# Editing a minibinder against the MPN domain of CT0611

A leucine projected from a helix of the target, offering a binder both a greasy side chain to cover and a backbone to hydrogen-bond with. It belonged to the MPN domain of UPF0758 protein CT0611 from Chlorobaculum tepidum, here paired with a 76-residue minibinder.

Target sequence: KVKGARDVFEYMKGRIPDETKEHLFVLFLSTKNQILRHETITIGTLTASLIHPREIFKAAIRESAHSIILVHNHPSGDVQPSNADKQVTSILKKAGDLLQIELLDHVIVGNNDWFSFRDHALL

Starting binder: MFEKLKELLGEDFELFEKIARRLKKEGKLTPEQLVKIAVVLRYDITGEEAQKKGMEYILENYKEDIEEFSEEIMNE

That leucine, Leu98, formed a nonpolar patch with the target's Ile61, Leu99 and Ile101, bordered by the basic Arg54, Lys58 and Arg62. The binder engaged this site mainly through helices 2 and 3.

Nothing was measured: every binding verdict came from scoring the interface of a predicted structure. Each round edited the best design so far, called the template, and its edits were carried forward only if the result scored higher.

## Round 1: p.Gln33Asn and p.Val40Tyr

In binder helix 3, Gln33 hydrogen-bonded to the backbone of target Leu98, while Val40 rested against target Leu98 and Leu99. With asparagine and tyrosine in their places, predicted affinity decreased. The tyrosine reached target Ala95, but the shorter Asn33 lost its bond, and binder Asp12 left target Lys58. Either edit could have been responsible.

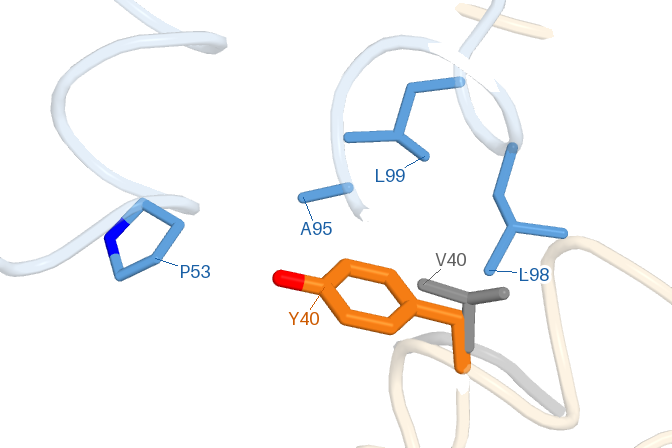
The p.Val40Tyr edit, with the old binder overlaid on the new pose, shows the old side chain in gray, the new in orange, and target Pro53, Ala95, Leu98 and Leu99 in blue. Dashes in these pictures mark polar contacts in a single prediction; the text follows the consensus of the predictions, so the two can differ.

## Round 2: p.Ile19Asn

Ile19 of binder helix 2 lay against target Ile61, Leu99 and Ile101. The asparagine variant scored above the template and replaced it. Asn19 still touched Ile61 and added a hydrogen bond to the Leu99 backbone, while binder Asp12 gained a salt bridge to target Arg54. The amide probably satisfied a backbone group that a hydrocarbon could only cover.

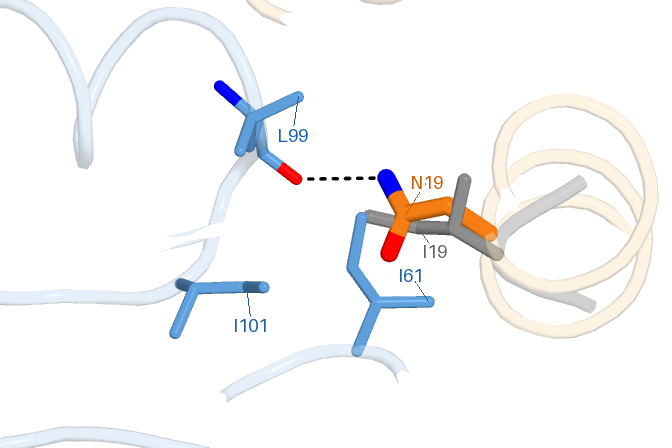
The p.Ile19Asn edit appears beside target Ile61, Leu99 and Ile101.

## Round 3: p.Gln51Ile

Isoleucine replaced Gln51, which leaned on target Leu98 from binder helix 4. Predicted affinity was essentially unchanged, and the template stayed. Ile51 touched both Leu98 and target Lys94, but the added contact brought no evident benefit.

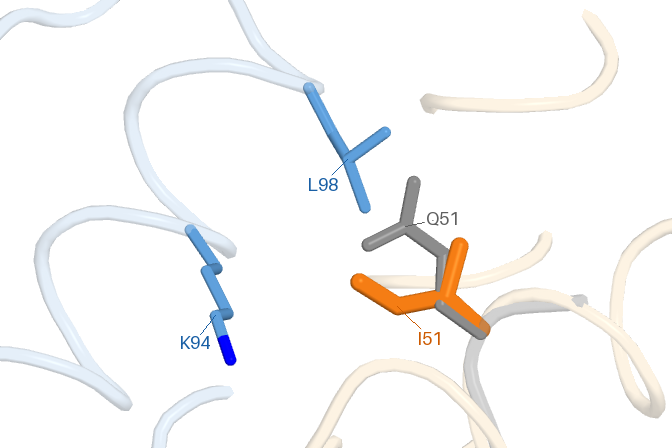
The p.Gln51Ile edit is shown with target Lys94 and Leu98.

## Round 4: p.Asp12Glu, p.Arg22Ile, p.Tyr43Trp and p.Ile45Val

In binder helix 2, Asp12 formed salt bridges with target Arg54 and Lys58, and Arg22 bonded to the target backbone at Leu99 and Gln100. The binder's loop residues Tyr43 and Ile45 only grazed the site. Editing all four decreased predicted affinity sharply, leaving no reliable pose. Isoleucine cannot supply arginine's side-chain hydrogen bonds, one possible cause among several.

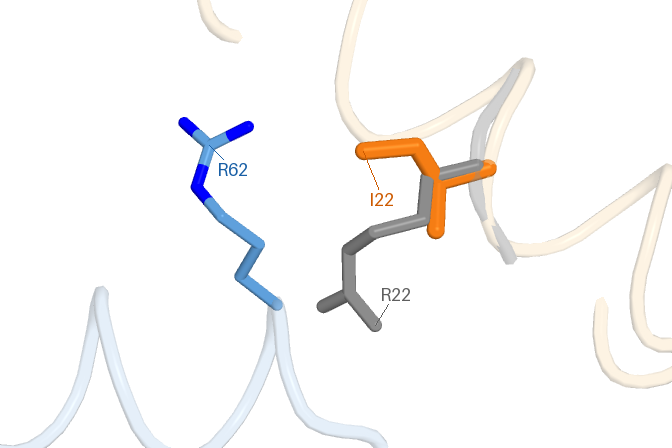
The p.Arg22Ile edit is drawn with target Arg62, the old binder overlaid on the new pose.

## Round 5: p.Phe2Tyr, p.Glu32Asp, p.Arg42Met and p.Ile45Pro

Binder Phe2 and Glu32 had no lasting target contact, while Arg42 brushed target Arg54 and Ile45 brushed target Pro53 and Ile91. The variant scored below the template. The new residues remained peripheral, yet binder Asp12 and Leu41 lost their bonds to Arg54. Proline may have distorted the loop, though its effect was not isolated.

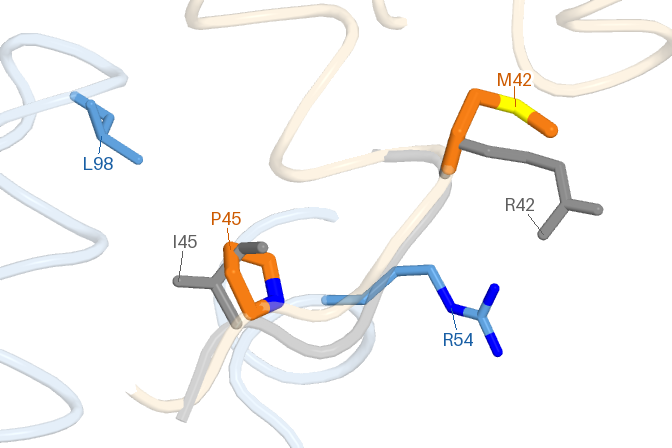
The p.Ile45Pro and p.Arg42Met edits appear with target Arg54 and Leu98.

## Round 6: p.Val40Phe

Binder Val40, seated on target Leu98 and Leu99, became phenylalanine. This design was expected to be a weaker binder. The ring left Leu98 and spread across target Pro53, Arg54, Phe57, Ala95 and Leu99, while binder Asp12 and Lys18 lost contacts. Its bulk probably shifted helix 2, as tyrosine's may have in round 1.

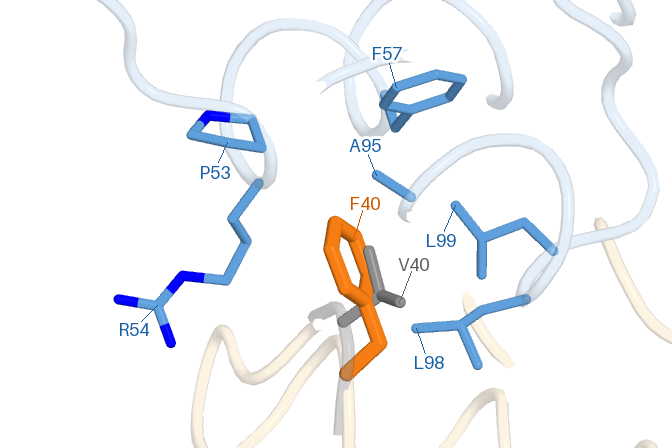
The p.Val40Phe edit is shown among target Pro53, Arg54, Phe57, Ala95, Leu98 and Leu99.

## Round 7: p.Lys36Tyr, p.Val40Phe, p.Tyr43Asp and p.Asp44Thr

Binder Lys36 and Val40 covered target Leu98, Tyr43 skimmed target Arg54, and Asp44 hydrogen-bonded to target His52 and the Arg54 backbone. Their replacements together scored far below the template. Tyr36 stayed on Leu98, but Asp43 had no steady partner and Thr44 kept only a contact with target Pro53. Losing the loop's hydrogen bonds plausibly compounded the cost of Phe40.

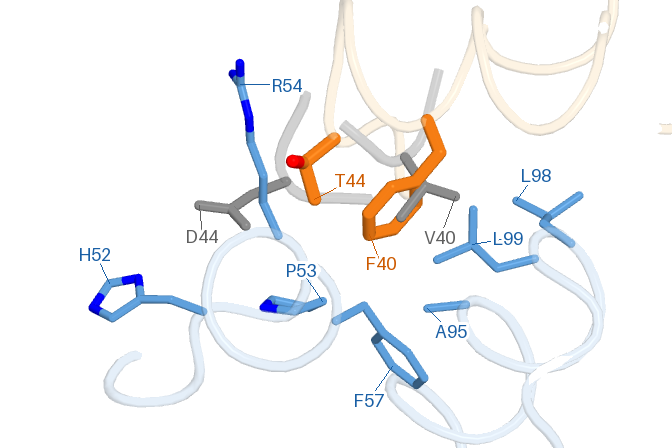
The p.Val40Phe and p.Asp44Thr edits are drawn with target residues including His52, Pro53, Arg54 and Leu99.

## Round 8: p.Lys28Leu, p.Thr30Ser, p.Tyr43Trp and p.Ile45Pro

Among these binder loop residues, Lys28 lay against target Gln100, whereas Thr30, Tyr43 and Ile45 made little or no contact. Predicted affinity decreased. Leu28 still met Gln100, the other new residues held no steady contact, and binder Asp12 lost its bridge to target Arg54. Proline, shared with round 5, was again a suspect.

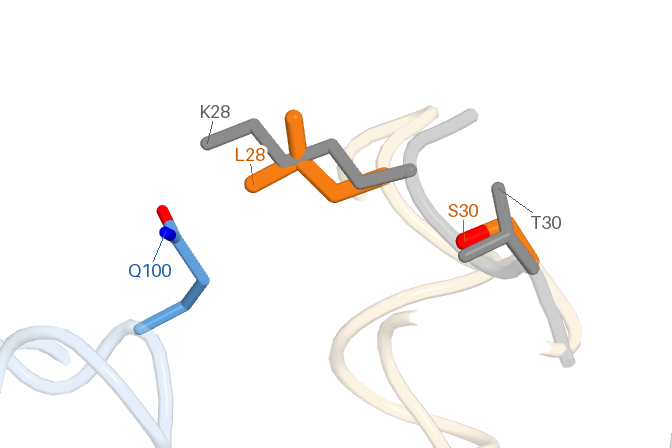
The p.Lys28Leu and p.Thr30Ser edits appear with target Gln100.

## Round 9: p.Asn19Gln, p.Asp44Asn, p.Ile45Val and p.Glu56Asp

Binder Asn19 and Asp44 bonded to the target backbone at Leu99 and Arg54, respectively. The binder's Ile45 grazed the site, and its Glu56 had no steady partner. These conservative edits increased predicted affinity slightly, and all entered the template. Both backbone bonds survived, although Asn44 lacked the bond to target His52. The longer Gln19 also reached target Ile101, which may have helped, but no edit could be credited alone.

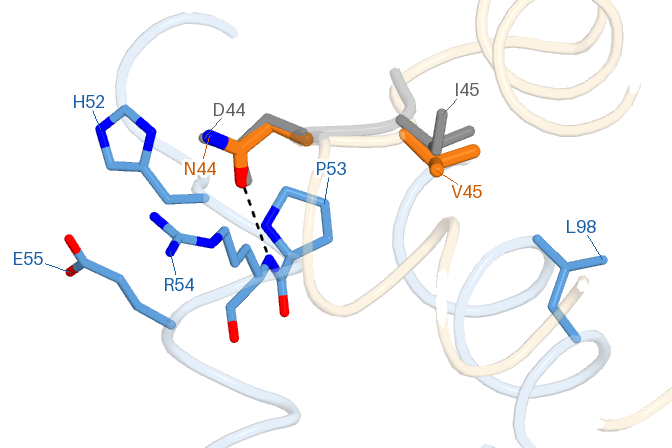
The p.Asp44Asn and p.Ile45Val edits are shown with target His52, Pro53, Arg54, Glu55 and Leu98.

## Round 10: p.Leu41Gln

Leu41 in binder helix 3 touched target Ile61 and bonded through its own backbone to target Arg54. With glutamine there, the design scored below the template. Both interactions persisted, so the contacts did not explain the decline.

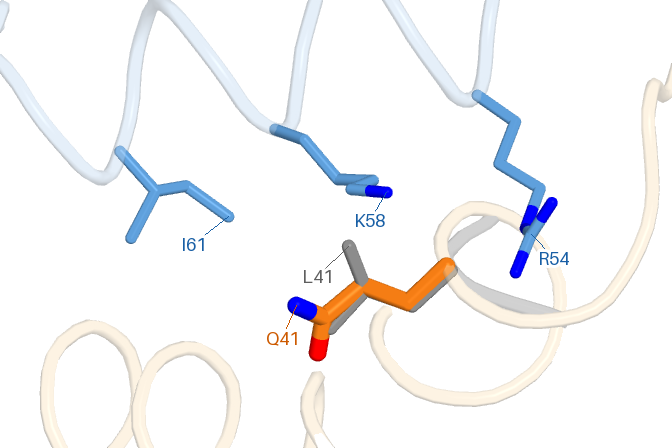
The p.Leu41Gln edit appears beside target Arg54, Lys58 and Ile61.

## Round 11: p.Leu15Glu and p.Met55Ile

Leu15 of binder helix 2 nestled among target Lys58, Ile61 and Arg62, while binder Met55 scarcely reached target Leu98. The double variant was expected to be a much weaker binder and could not be placed with confidence. Leucine probably suited Ile61 and the hydrocarbon stems of the basic residues better than a carboxylate did, though Ile55 may have contributed.

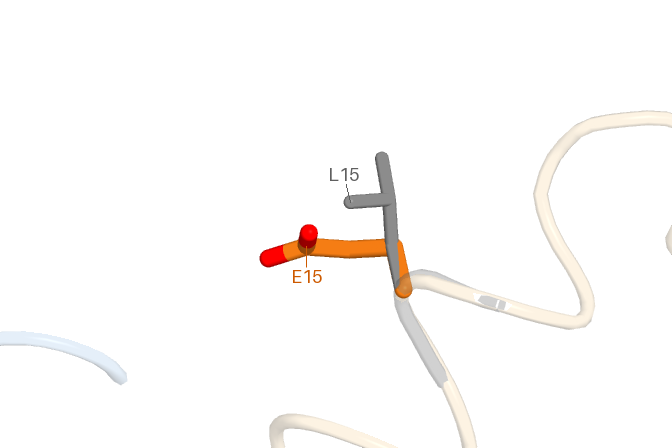
The p.Leu15Glu edit is shown with the old binder overlaid on the new pose and no target residue near enough to draw.

## Round 12: p.Leu15Met, p.Gln19Val, p.Glu26Tyr and p.Gln51Val

Binder Leu15 and Gln19 both touched target Ile61, Glu26 hydrogen-bonded to target His66, and Gln51 lay on target Leu98. Predicted affinity decreased greatly. All four replacements still made contact, but Met15 missed target Arg62, Val19 lost the bond to target Leu99, and Tyr26 merely rested on His66. Binder Lys18 also lost its bonds to the target backbone, suggesting that packing could not replace these polar links.

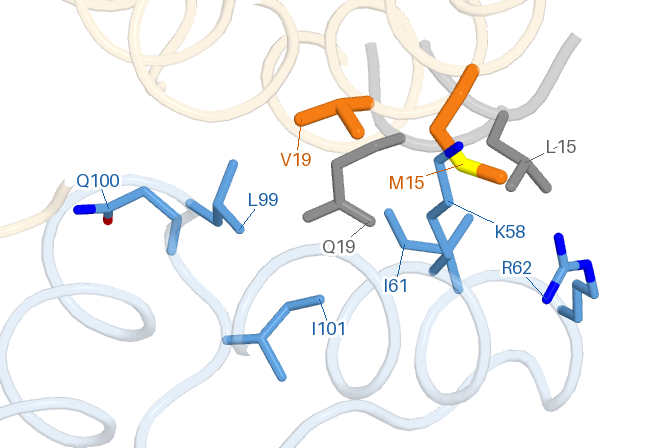
The p.Leu15Met and p.Gln19Val edits are drawn with target Lys58, Ile61, Arg62, Leu99, Gln100 and Ile101.

## Round 13: p.Asn44Trp

Binder Asn44 sat against target His52 and Pro53 and bonded to the backbone of target Arg54. The tryptophan variant scored below the template. Its ring touched Pro53, Arg54 and target Ala95 but gave up His52 and the hydrogen bond. This spot apparently favored a small, well-placed polar group.

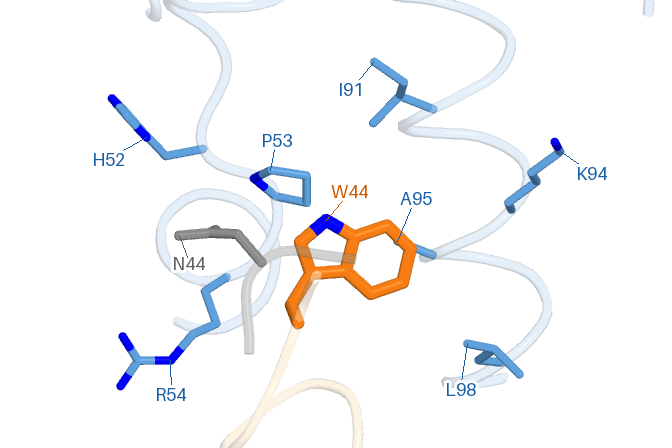
The p.Asn44Trp edit appears among target residues including His52, Pro53, Arg54 and Ala95.

## Round 14: p.Tyr43Phe and p.Gln51Ile

Binder Tyr43 lightly brushed target Arg54, and Gln51 contacted target Leu98. The edited design scored slightly above the template and succeeded it. Phe43 and Ile51 kept the same partners, while binder Val45 settled against target Ala95. Subtle repacking may have helped, since Ile51 alone had been neutral in an earlier template.

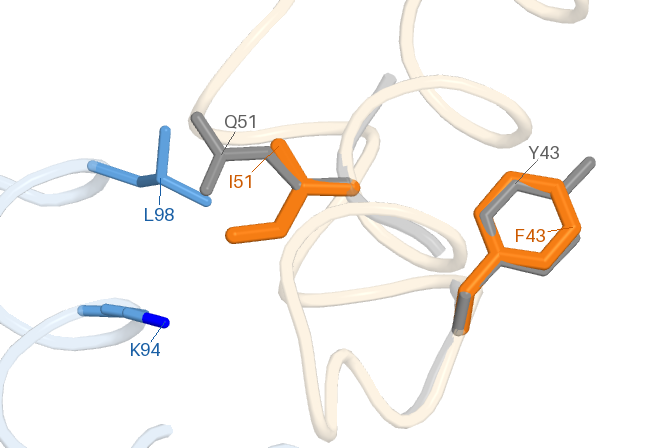
The p.Gln51Ile and p.Tyr43Phe edits are shown with target Lys94 and Leu98.

## Round 15: p.Phe43Tyr

Binder Phe43, in marginal contact with target Arg54, reverted to tyrosine. Predicted affinity held about level, so phenylalanine stayed. Tyr43 was equally peripheral, suggesting that the hydroxyl mattered little and that its removal did not alone explain the preceding gain.

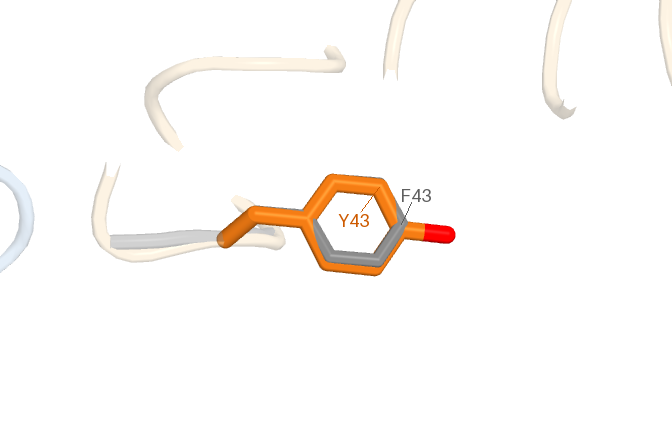
The p.Phe43Tyr edit is shown with no target residue within drawing distance.

## Round 16: p.Leu15Tyr, p.Gln19Asn, p.Asn44Trp and p.Thr46Met

Binder Leu15 and Gln19 flanked target Ile61, Asn44 bonded to the backbone of target Arg54, and Thr46 skimmed target Pro53 and Ile91. A large decrease in predicted affinity followed these edits, with no dependable pose. Asn19 had been tolerated before, so the likelier causes included Trp44, already unfavorable alone, and the bulky Tyr15.

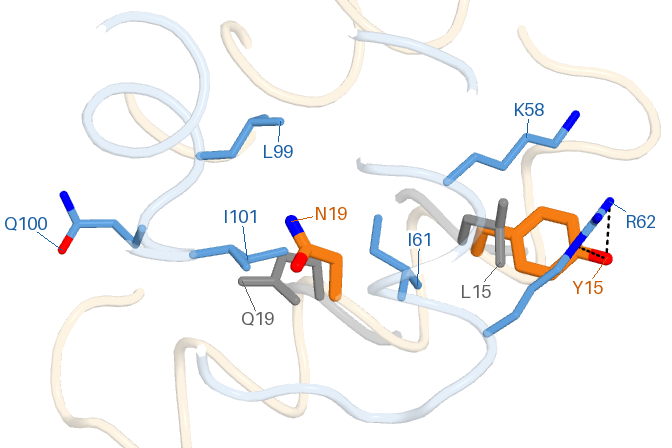
The p.Leu15Tyr and p.Gln19Asn edits appear with target Lys58, Ile61, Arg62, Leu99, Gln100 and Ile101.

## Round 17: p.Leu15Trp, p.Val40Gln, p.Leu41Phe and p.Asn44Leu

Binder Leu15 and Leu41 pressed against target Lys58 and Ile61, Val40 covered the target's leucine pair, and Asn44 bonded to its backbone. The variant was expected to be a far weaker binder, and its placement was uncertain. Crowding by the rings, an amide on the nonpolar patch and the removal of a bonding group could each have contributed.

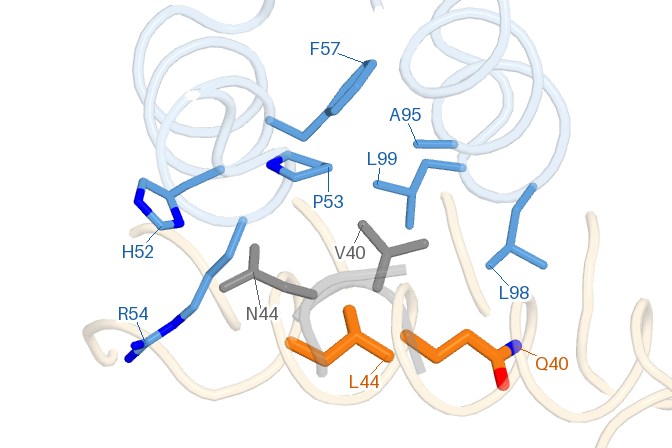
The p.Val40Gln and p.Asn44Leu edits are drawn with target residues including His52, Arg54, Leu98 and Leu99.

## Round 18: p.Leu15Glu, p.Lys18Leu, p.Gln19His and p.Ile51Asp

Binder Leu15, Lys18 and Gln19 clustered around target Ile61, and Ile51 covered target Leu98. This combination scored below the template. Glu15 formed a salt bridge with target Arg62 and His19 preserved glutamine's contacts, but Leu18 lacked lysine's hydrogen bonds and Asp51 hardly reached Leu98. Glutamate could therefore be accommodated at position 15 in this setting, though the losses apparently outweighed its bridge.

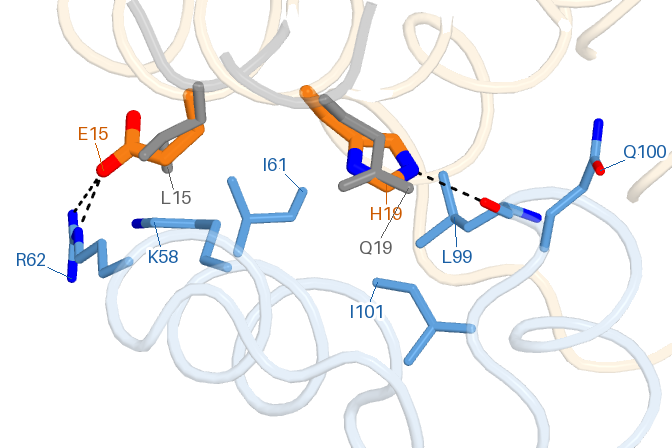
The p.Gln19His and p.Leu15Glu edits are shown with target Lys58, Ile61, Arg62, Leu99, Gln100 and Ile101.

## Round 19: p.Lys18His

Binder Lys18 hydrogen-bonded to target Ser64 and to the target backbone at Ile61 and Arg62. Histidine left predicted affinity about the same and was not adopted. It retained the bonds to Ile61 and Ser64, which probably let it stand in for lysine.

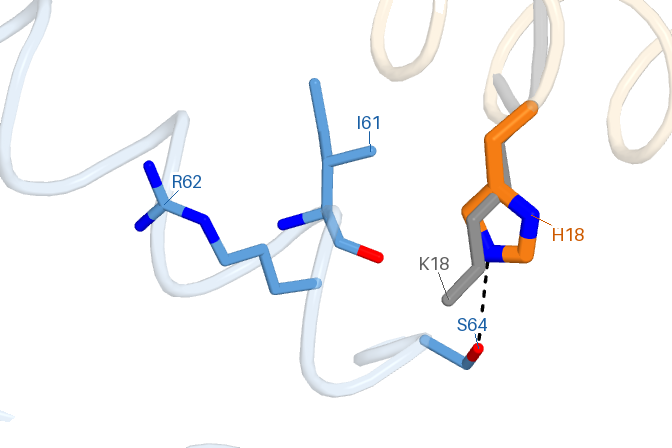
The p.Lys18His edit appears beside target Ile61, Arg62 and Ser64.

## The retained edits

The best design came from round 14 and scored far above the start. It carried p.Ile19Gln, p.Tyr43Phe, p.Asp44Asn, p.Ile45Val, p.Gln51Ile and p.Glu56Asp. Its confidently predicted interface also included a salt bridge from binder Glu48 to target Lys94.

Final binder: MFEKLKELLGEDFELFEKQARRLKKEGKLTPEQLVKIAVVLRFNVTGEEAIKKGMDYILENYKEDIEEFSEEIMNE

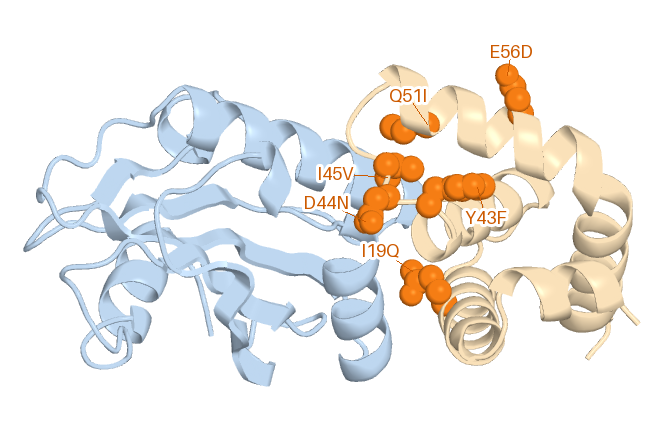
The final complex shows the target in pale blue and the binder in pale orange, with side chains that differ from the start as orange spheres.

## What this target wants from a binder

The predictions favored aliphatic side chains on the nonpolar patch: binder Leu15 and Leu41 against target Lys58 and Ile61, and binder Ile37 and a compact Val40 at the target's Leu98 and Leu99 pair.

They also favored polar groups that reached the target backbone. The clearest case was an amide at binder position 19, bonded to target Leu99. Position 18 accepted lysine or histidine, position 44 suited aspartate or asparagine, and binder Arg22 and Gln33 supplied further bonds, though neither was edited alone. An acidic binder Asp12 complemented the basic rim, and every variant seen to lose its packing against target Lys58 scored lower.

The predictions argued against aromatic bulk at binder positions 40 and 44 and against glutamine at 41. Less certainly, because other edits came with them, they disfavored replacing Leu15 or placing proline at 45. Larger side chains that touched more of the target tended to lower predicted affinity when existing polar contacts were lost in exchange.